# A Nanobody on the Helical Face of a Primase C-Terminal Domain

The target was the C-terminal domain of a bacteriophage/plasmid P4-type primase from Acidaminococcaceae. Primases make the short primers from which DNA replication starts. The binder was a nanobody, a single antibody domain that reaches its target mainly through three loops, CDR1 to CDR3. Every structure and every outcome below was computed; nothing was measured at the bench, so whether any of these designs really binds is unknown.

Target sequence: MRKSKVVTLMNYNLTDFGNAERLHDMFGKTWKYLEEYKTWLHWDGHHWKSKNTLQACWAAAEAFQTLAEEIYKLPAPEDKWELERRLRIMTWLQRSKCNFRSKNALLFLRGMLESGQF

Starting nanobody: QVQLQESGGGLVQAGGSLRLSCAASGRTFGISYTGWFRQAPGTEREFVAAILLFSDITYYADSVKGRFTISIDKAKNTVYLQMNSLKPEDTAVYYCAASIINDDDSFDDYWGQGTQVTVSS

Predicted complex (target, then binder):
């Protein structure tokens, strides 16, 4: 992942909506939600595959873990403020891997994808 | 309250080694990171190294990477800074810091008194 994208993802708020913004940017156009069937679709590079809520939650959790690992790879913090800022973000991302947090982020993501505001 | 006590500073020749210790006591539950900062006369306090307690992730300033190693003995609540290949520019007062992240995402910061490291050429 490019450093500039990591910085953008770090700048979203530490909220369920901010997590949906992270997922929107990280997933790109590879995920859709079909409201009529209450199901997710995921592009595997060749086909759209149906995914249930648990599978979408696992994908969200993996995305949050990936972002935490990318933050770790950034150059060392220059001061205490940046160290603590990264700690806040990384702590939030780890807390976000649970079903409750992942479901809330996905609920907001559904709204973003339906509205086309992104 | 957290109390931090540094030890292990002193005078050493360039190329030598020292090991700093930072013993934490008091209310140590919830410490999110412990780190080392240093300050030479006439300069601002600068970051040296940190260890994130629940992930064992470590950070190093570029100026010390490959020469310094931070580690922790969780049973003793003690963080160590092994300093190898010391240079005169490493001369400073070294401070241990620990921080607890609160429920409101603010940090409560705790500092040691500092220990002098002097590297002679």
């Amino acid at each position: 992942m490019r450093k500039s994208k990591v910085v953008t993802l770090m700048n979203y708020n530490l909220t369920d909506f901010g997590n949906a913004e992270r997922l929107h940017d990280m997933f790109g156009k590879t995920w859709k939600y079909l409201e009529e069937y209450k199901t997710w679709l995921h592009w595997d590079g060749h086909h759209w595959k149906s995914k249930n809520t648990l599978q979408a939650c696992w994908a969200a959790a993996e995305a949050f873990q990936t972002l935490a690992e990318e933050i770790y790879k950034l150059p060392a913090p220059e001061d205490k403020w940046e160290l603590e800022r990264r700690l806040r973000i990384m702590t939030w991302l780890q807390r976000s891997k649970c079903n409750f947090r992942s479901k809330n982020a996905l609920l907001f993501l559904r709204g973003m994808l339906e509205s086309g505001q992104f | 309250q957290v109390q931090l006590q540094e030890s292990g500073g002193g005078l050493v020749q360039a190329g030598g080694s020292l090991r700093l210790s930072c013993a934490a006591s008091g209310r140590t539950f919830g410490i999110s990171y412990t780190g080392w900062f240093r300050q030479a006369p006439g300069t601002e306090r600068e970051f040296v190294a940190a260890i994130l307690l629940f992930s064992d992730i470590t950070y190093y300033a570029d100026s010390v990477k490959g020469r310094f190693t931070i580690s922790i003995d969780k049973a003793k609540n003690t963080v160590y800074l092994q300093m190898n290949s010391l240079k005169p520019e490493d001369t400073a007062v070294y401070y241990c810091a620990a921080s607890i992240i609160n429920d409101d995402d603010s940090f409560d910061d705790y500092w040691g008194q500092g220990t002098q490291v002097t590297v002679s050429s």

Residues are numbered sequentially along each chain, not by an antibody scheme.

The site on the target was mostly helical. Leu83, Leu87 and Met90 gave it a greasy strip, with Thr91 and Gln94 further along. Charged residues surrounded the strip: Lys80, Glu84, Arg86, Arg88 and Arg95. A loop containing Ala76, Pro77, Glu78 and Asp79 formed one edge, near Tyr72.

In the starting design, CDR1 residue Tyr33 packed against target Leu83, Glu84 and Leu87 and hydrogen-bonded to Lys80 and Glu84. From CDR2, Leu52 touched Leu87, while Tyr59 lay against Tyr72, Pro77 and Leu83. From CDR3, Phe107 covered Glu84, Leu87 and Arg88, and Asp109 formed a salt bridge with Lys80.

## S99Q/D109S

The first candidate carried two CDR3 mutations, S99Q and D109S, and ranked lower than the starting design. Ser99 had hydrogen-bonded to the target's Lys80 and Glu84. Asp109 had paired with Lys80, although its negative charge also sat close to that of Glu84. The model did not settle on a reliable placement for the double mutant, so its new contacts cannot be read. Losing the negative charge opposite Lys80 may have contributed, but the two mutations were not separated. The starting design was kept.

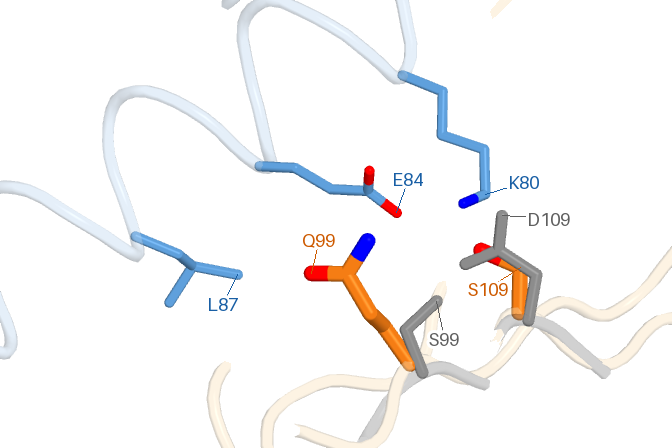
Close-up of S99Q/D109S laid onto the earlier design's pose, with the old side chains in gray, the new ones in orange and target residues Lys80, Glu84 and Leu87 in blue. Throughout, dashed lines are the polar contacts of just the one model drawn; some don't hold up in repeat predictions, and the text doesn't count them.

## S55F

The next candidate changed one CDR2 residue, S55F, and was predicted to bind far more tightly. Ser55 had made no lasting contact with the target. Phe55 packed against Leu87 and Met90, probably because a large, greasy ring suits that hydrophobic surface far better than a small, polar serine. S55F was carried forward in the best design so far.

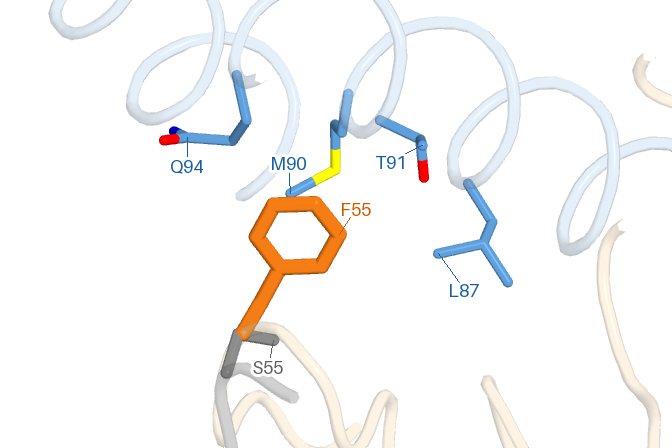
Close-up of S55F with target residues Leu87, Met90, Thr91 and Gln94.

## F107Y

In CDR3, F107Y was predicted to bind worse than the best design so far. Phe107 had packed against target residues Glu84, Leu87 and Arg88; Tyr107 kept the last two but lost Glu84. Nearby, Ile101 and Asp105 gave up their contacts with Arg88, including the hydrogen bond from the backbone of Asp105. Tyrosine differs from phenylalanine only by a hydroxyl group, so the added polarity may have been poorly accommodated here. The mutation was dropped.

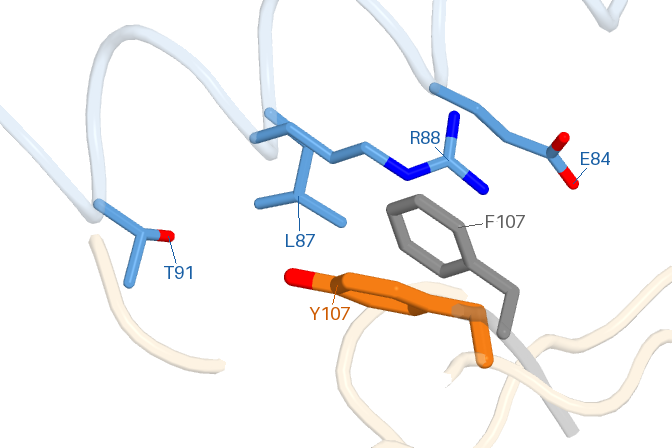
Close-up of F107Y with target residues Glu84, Leu87, Arg88 and Thr91.

## L52F

Back in CDR2, L52F ranked higher and became the best design so far. Leu52 had touched only Leu87 on the target, whereas Phe52 reached Leu83, Arg86, Leu87 and Met90. Other binder residues shifted too: Phe47 gained contacts with Asp79 and Leu83, and Phe55 gained one with Thr91, while Asp109 no longer packed against Lys80. The likeliest reason for the gain is size, since the larger aromatic side chain covered more of the greasy strip.

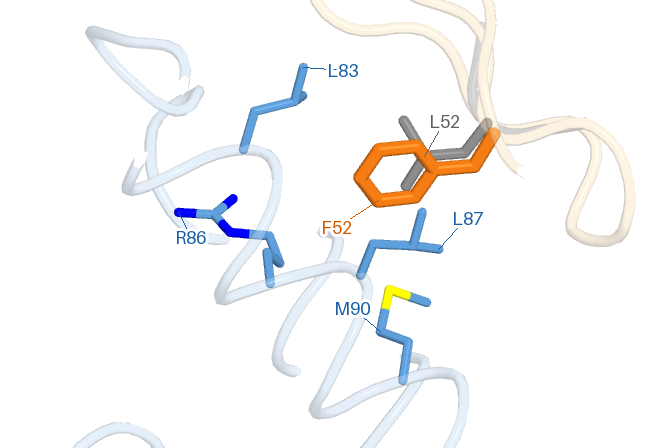
Close-up of L52F with target residues Leu83, Arg86, Leu87 and Met90.

## Y33H

The CDR1 mutation Y33H was predicted to be badly damaging. In the best design so far, Tyr33 packed against the target's Leu83, Glu84 and Leu87 and also hydrogen-bonded to Glu84. With histidine, no dependable arrangement emerged. Histidine is smaller and more polar than tyrosine, so it may have been unable to replace both the packing and the hydrogen bond. Tyr33 stayed.

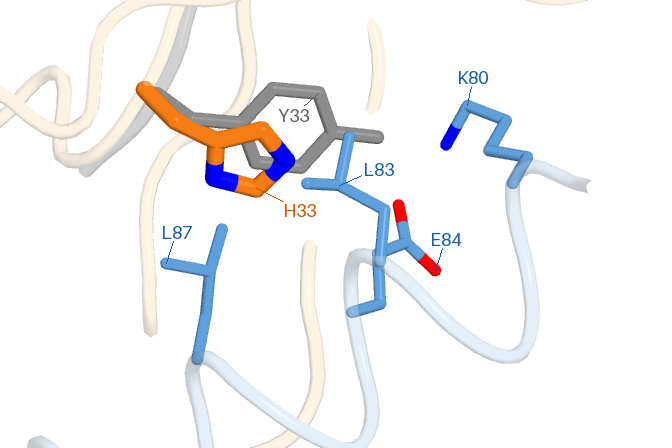
Close-up of Y33H with target residues Lys80, Leu83, Glu84 and Leu87.

## D105G

In CDR3, D105G was predicted to be tolerated, ranking about level with the best design so far. Asp105 had packed against target Arg88 and hydrogen-bonded to it through its backbone. Gly105 kept the backbone hydrogen bond and lost the packing, and Phe107 also lost its contact with Arg88. The aspartate side chain therefore seems to have mattered little, perhaps because the bond that survived never depended on it. With no clear gain, the mutation was not carried forward.

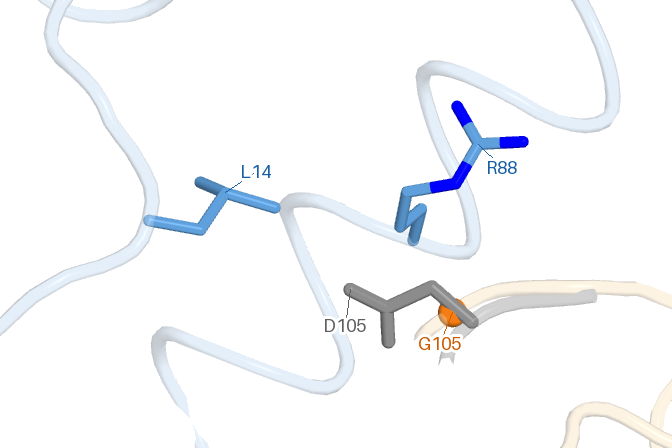
Close-up of D105G with target residues Leu14 and Arg88.

## I101L/D105G

This candidate joined I101L to D105G, both in CDR3, and was expected to be a stronger binder than the best design so far, which it replaced. Ile101 had packed only against Arg88 on the target; Leu101 packed against Leu87, Arg88 and Thr91. Gly105 again kept its backbone hydrogen bond to Arg88. Because D105G alone had changed little, the gain points to I101L, whose differently branched side chain apparently reached more of the surface. I101L was never tried without Gly105, however.

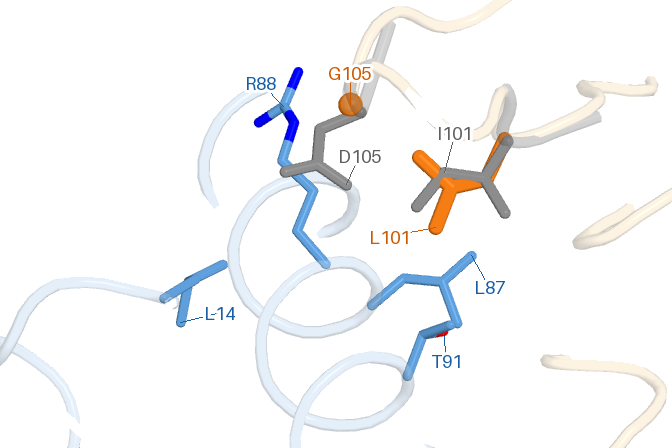
Close-up of I101L/D105G with target residues Leu14, Leu87, Arg88 and Thr91.

## F52M/F55K

Two CDR2 mutations, F52M and F55K, together ranked far lower. Phe52 had covered the target's Leu83, Arg86, Leu87 and Met90, but Met52 kept only Arg86 and Leu87. Phe55 had covered Leu87, Met90, Thr91 and Gln94, and Lys55 retained only a marginal contact with Gln94. Elsewhere, Phe47 lost Asp79 and Leu83, and Leu101 lost Leu87, while Tyr59 gained Leu83. A charged lysine is a poor match for a greasy strip, which may explain part of the drop, but the pair does not show how the damage was shared. Both phenylalanines stayed.

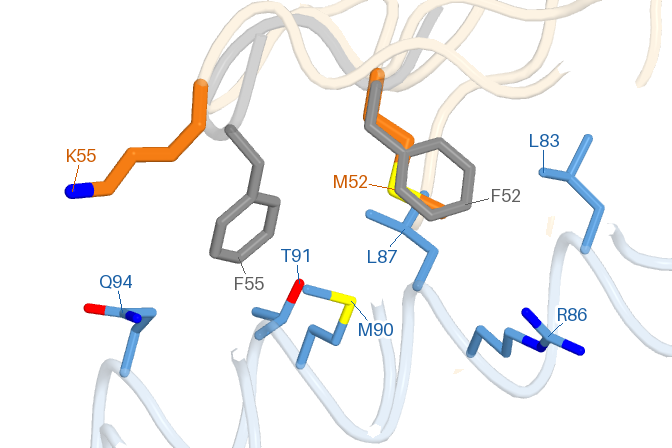
Close-up of F52M/F55K with target residues Leu83, Arg86, Leu87, Met90, Thr91 and Gln94.

## F107I/D109S

The CDR3 pair F107I/D109S was predicted to bind more weakly. Ile107 still touched Glu84 and Arg88 on the target but lost Leu87. Ser109 exchanged the salt bridge with Lys80 for hydrogen bonds to Lys80 and Glu84. Around them, Tyr33 lost its hydrogen bond to Glu84 and its packing on Leu87, and Phe47 lost Asp79, although Ile31 gained Leu87 and Phe37 gained Asp79 and Leu83. The loss of an aromatic ring and of a charge pair could each have contributed; the test cannot say which mattered more. The best design so far was unchanged.

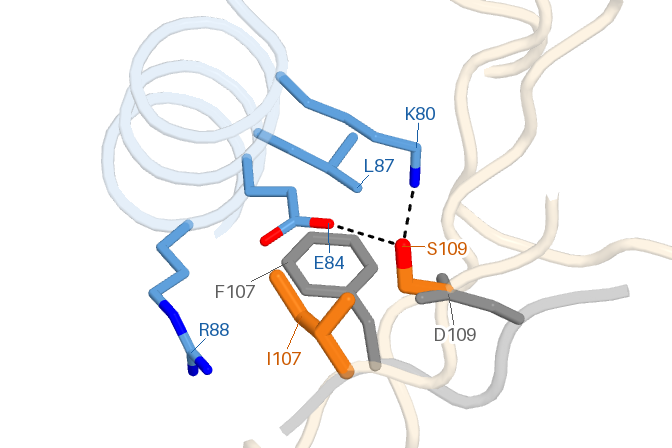
Close-up of F107I/D109S with target residues Lys80, Glu84, Leu87 and Arg88.

## S99G/D109Q

Another CDR3 pair, S99G/D109Q, also ranked lower. By this stage Ser99 made only a glancing contact with the target's Glu84, and Gly99 made none. Gln109 packed against Lys80 but, being neutral, could not form the salt bridge that Asp109 had made. Phe47 lost Asp79 and Ile57 lost Met90. The missing charge pair is a plausible cause, though not an isolated one. Neither mutation was kept.

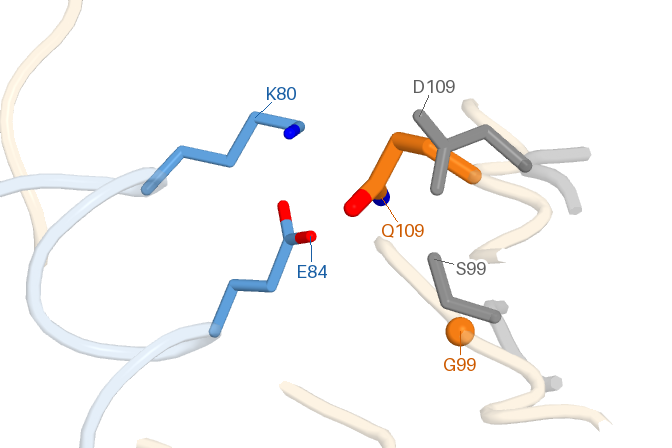
Close-up of S99G/D109Q with target residues Lys80 and Glu84.

## Y33I

In CDR1, Y33I was expected to be a weaker binder. Ile33 still packed against target residues Leu83, Glu84 and Leu87, but it could not make tyrosine's hydrogen bond to Glu84. Ser99 gained hydrogen bonds to Lys80 and Glu84, while Phe47 lost Asp79, Phe54 lost Gln94 and Leu101 lost Arg88. Greasy packing alone therefore seems not to have been enough at this position. Tyr33 was retained.

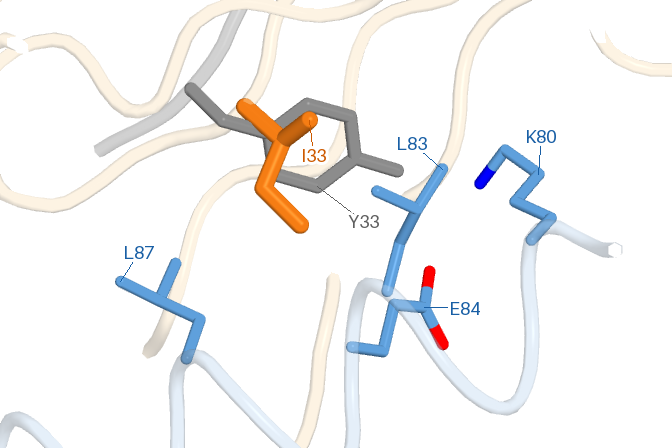
Close-up of Y33I with target residues Lys80, Leu83, Glu84 and Leu87.

## S32D

The neighboring CDR1 mutation, S32D, was predicted to be neutral, with a ranking about equal to that of the best design so far. Both Ser32 and Asp32 only grazed Leu87 on the target, and Tyr59 gained contact with Leu83. A side chain at the margin of the interface probably had little influence either way. Ser32 was left in place.

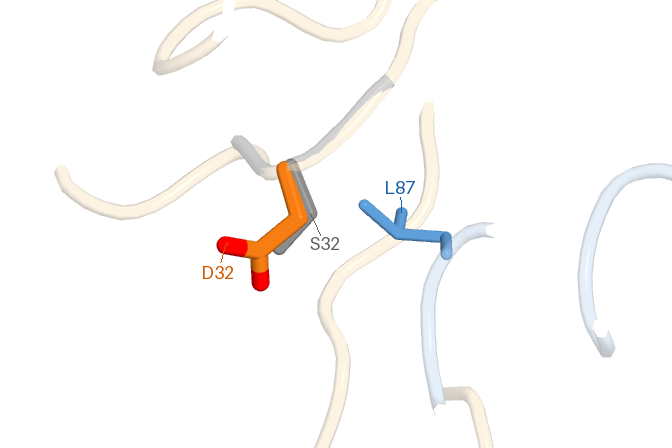
Close-up of S32D with target residue Leu87.

## Y59Q

At the edge of CDR2, Y59Q was predicted to bind far worse. Tyr59 had packed against Ala76, Pro77 and Arg86 of the target, and the glutamine version gave no trustworthy placement. Glutamine has no aromatic ring to cover these residues, which may be why it failed to substitute. Tyr59 remained.

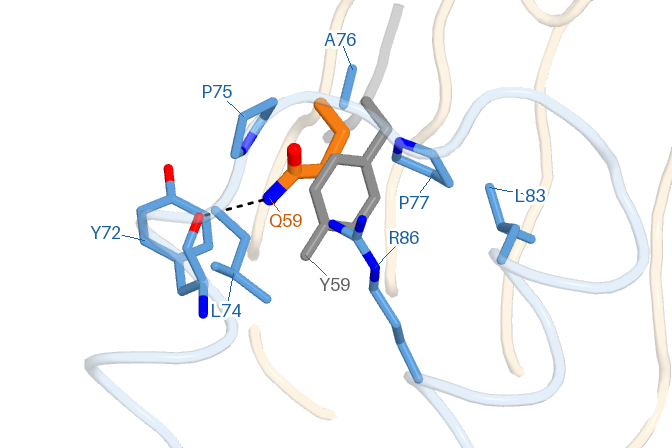
Close-up of Y59Q with target residues Tyr72, Leu74, Pro75, Ala76, Pro77, Leu83 and Arg86.

## F107H

A further CDR3 candidate, F107H, ranked far lower. Phe107 had packed against the target's Glu84, Leu87 and Arg88, and the model could not place the histidine variant reliably. Histidine is aromatic but more polar than phenylalanine, so a ring alone was apparently not sufficient. Phe107 was kept.

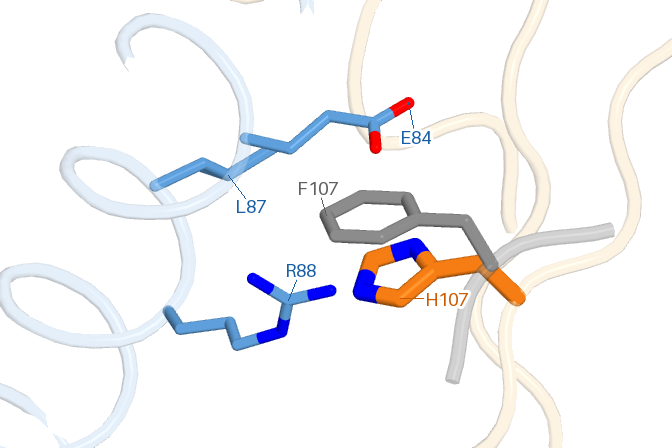
Close-up of F107H laid onto the earlier design's pose, with target residues Glu84, Leu87 and Arg88.

## D103E

In CDR3, D103E was predicted to make almost no difference. Asp103 had formed a salt bridge with Arg95 on the target, whereas Glu103 made no lasting contact. The contacts alone do not explain why this loss cost so little; the salt bridge may simply have added little to the prediction. Asp103 was retained.

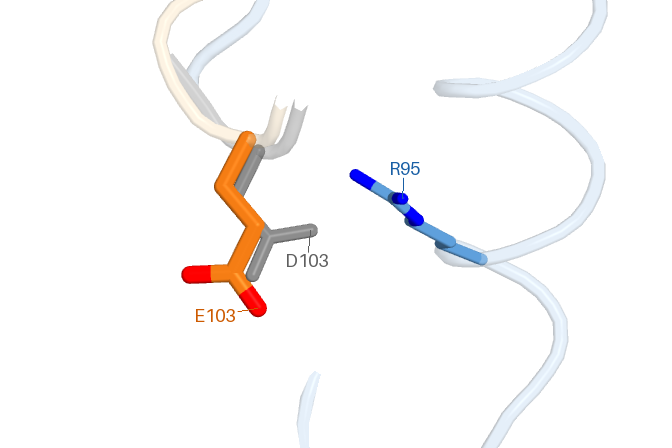
Close-up of D103E with target residue Arg95.

## Y59M/L101W

The last candidate combined Y59M in CDR2 with L101W in CDR3 and was predicted to be severely damaging. Tyr59 had packed against target residues Ala76, Pro77 and Arg86, and Leu101 against Leu87, Arg88 and Thr91. No credible pose was found for the pair. Y59Q alone had done comparable harm, so losing the aromatic ring at 59 may account for much of the result, but the separate effect of L101W remains unknown.

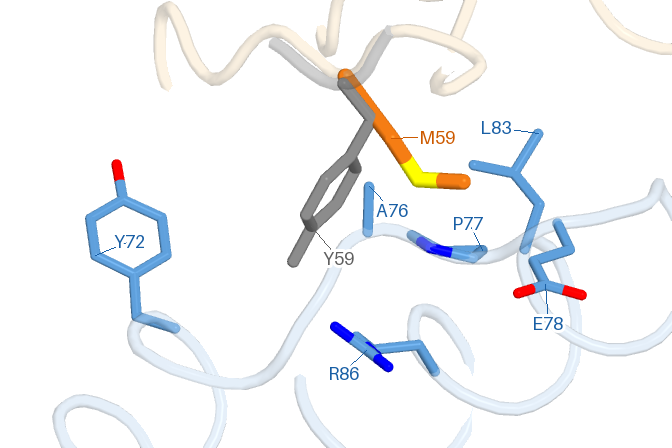
Close-up of Y59M laid onto the earlier design's pose, with target residues Tyr72, Ala76, Pro77, Glu78, Leu83 and Arg86.

## The best design overall

The best design overall was the I101L/D105G candidate, which also carried S55F and L52F. It ranked far higher than the starting nanobody, and its modelled interface was confident.

Final nanobody: QVQLQESGGGLVQAGGSLRLSCAASGRTFGISYTGWFRQAPGTEREFVAAIFLFFDITYYADSVKGRFTISIDKAKNTVYLQMNSLKPEDTAVYYCAASILNDDGSFDDYWGQGTQVTVSS

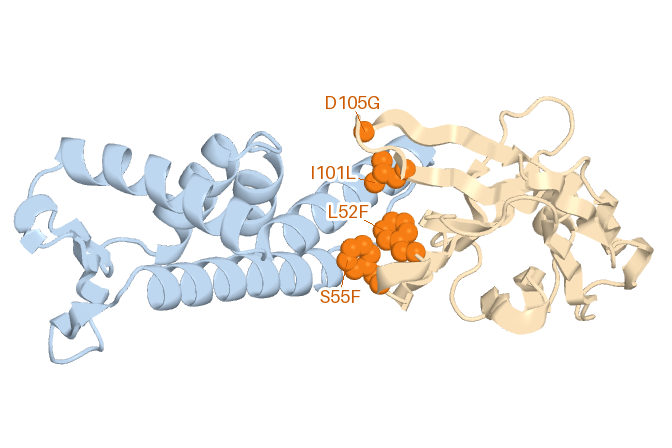
The whole final complex, with the target in pale blue, the binder in pale orange and the side chains that differ from the start as orange spheres.

## What this target wants from a binder

The predictions favor broad, greasy cover over the helical strip of Leu83, Leu87 and Met90. Binder positions 52 and 55 supplied it best with phenylalanine: Phe55 far outranked serine, and Phe52 outranked leucine. Lysine at 55 and methionine at 52 are best avoided, though they were tested only together. At 101, leucine looked better than isoleucine, with the caveat that Gly105 accompanied it.

Position 107 favored phenylalanine. Tyrosine and histidine both ranked lower there, as did isoleucine when paired with D109S. Position 33 needed tyrosine, which combines packing with a hydrogen bond to Glu84; isoleucine kept only the packing, and histidine fared far worse. Position 59 also favored tyrosine, against Ala76, Pro77 and Arg86.

An acidic residue at 109 suits Lys80. Neutral replacements ranked lower each time, but always alongside another mutation, so that lesson is tentative. Positions 32, 103 and 105 appeared more forgiving of the single changes tried, and at 105 the backbone hydrogen bond to Arg88 survived without the aspartate side chain.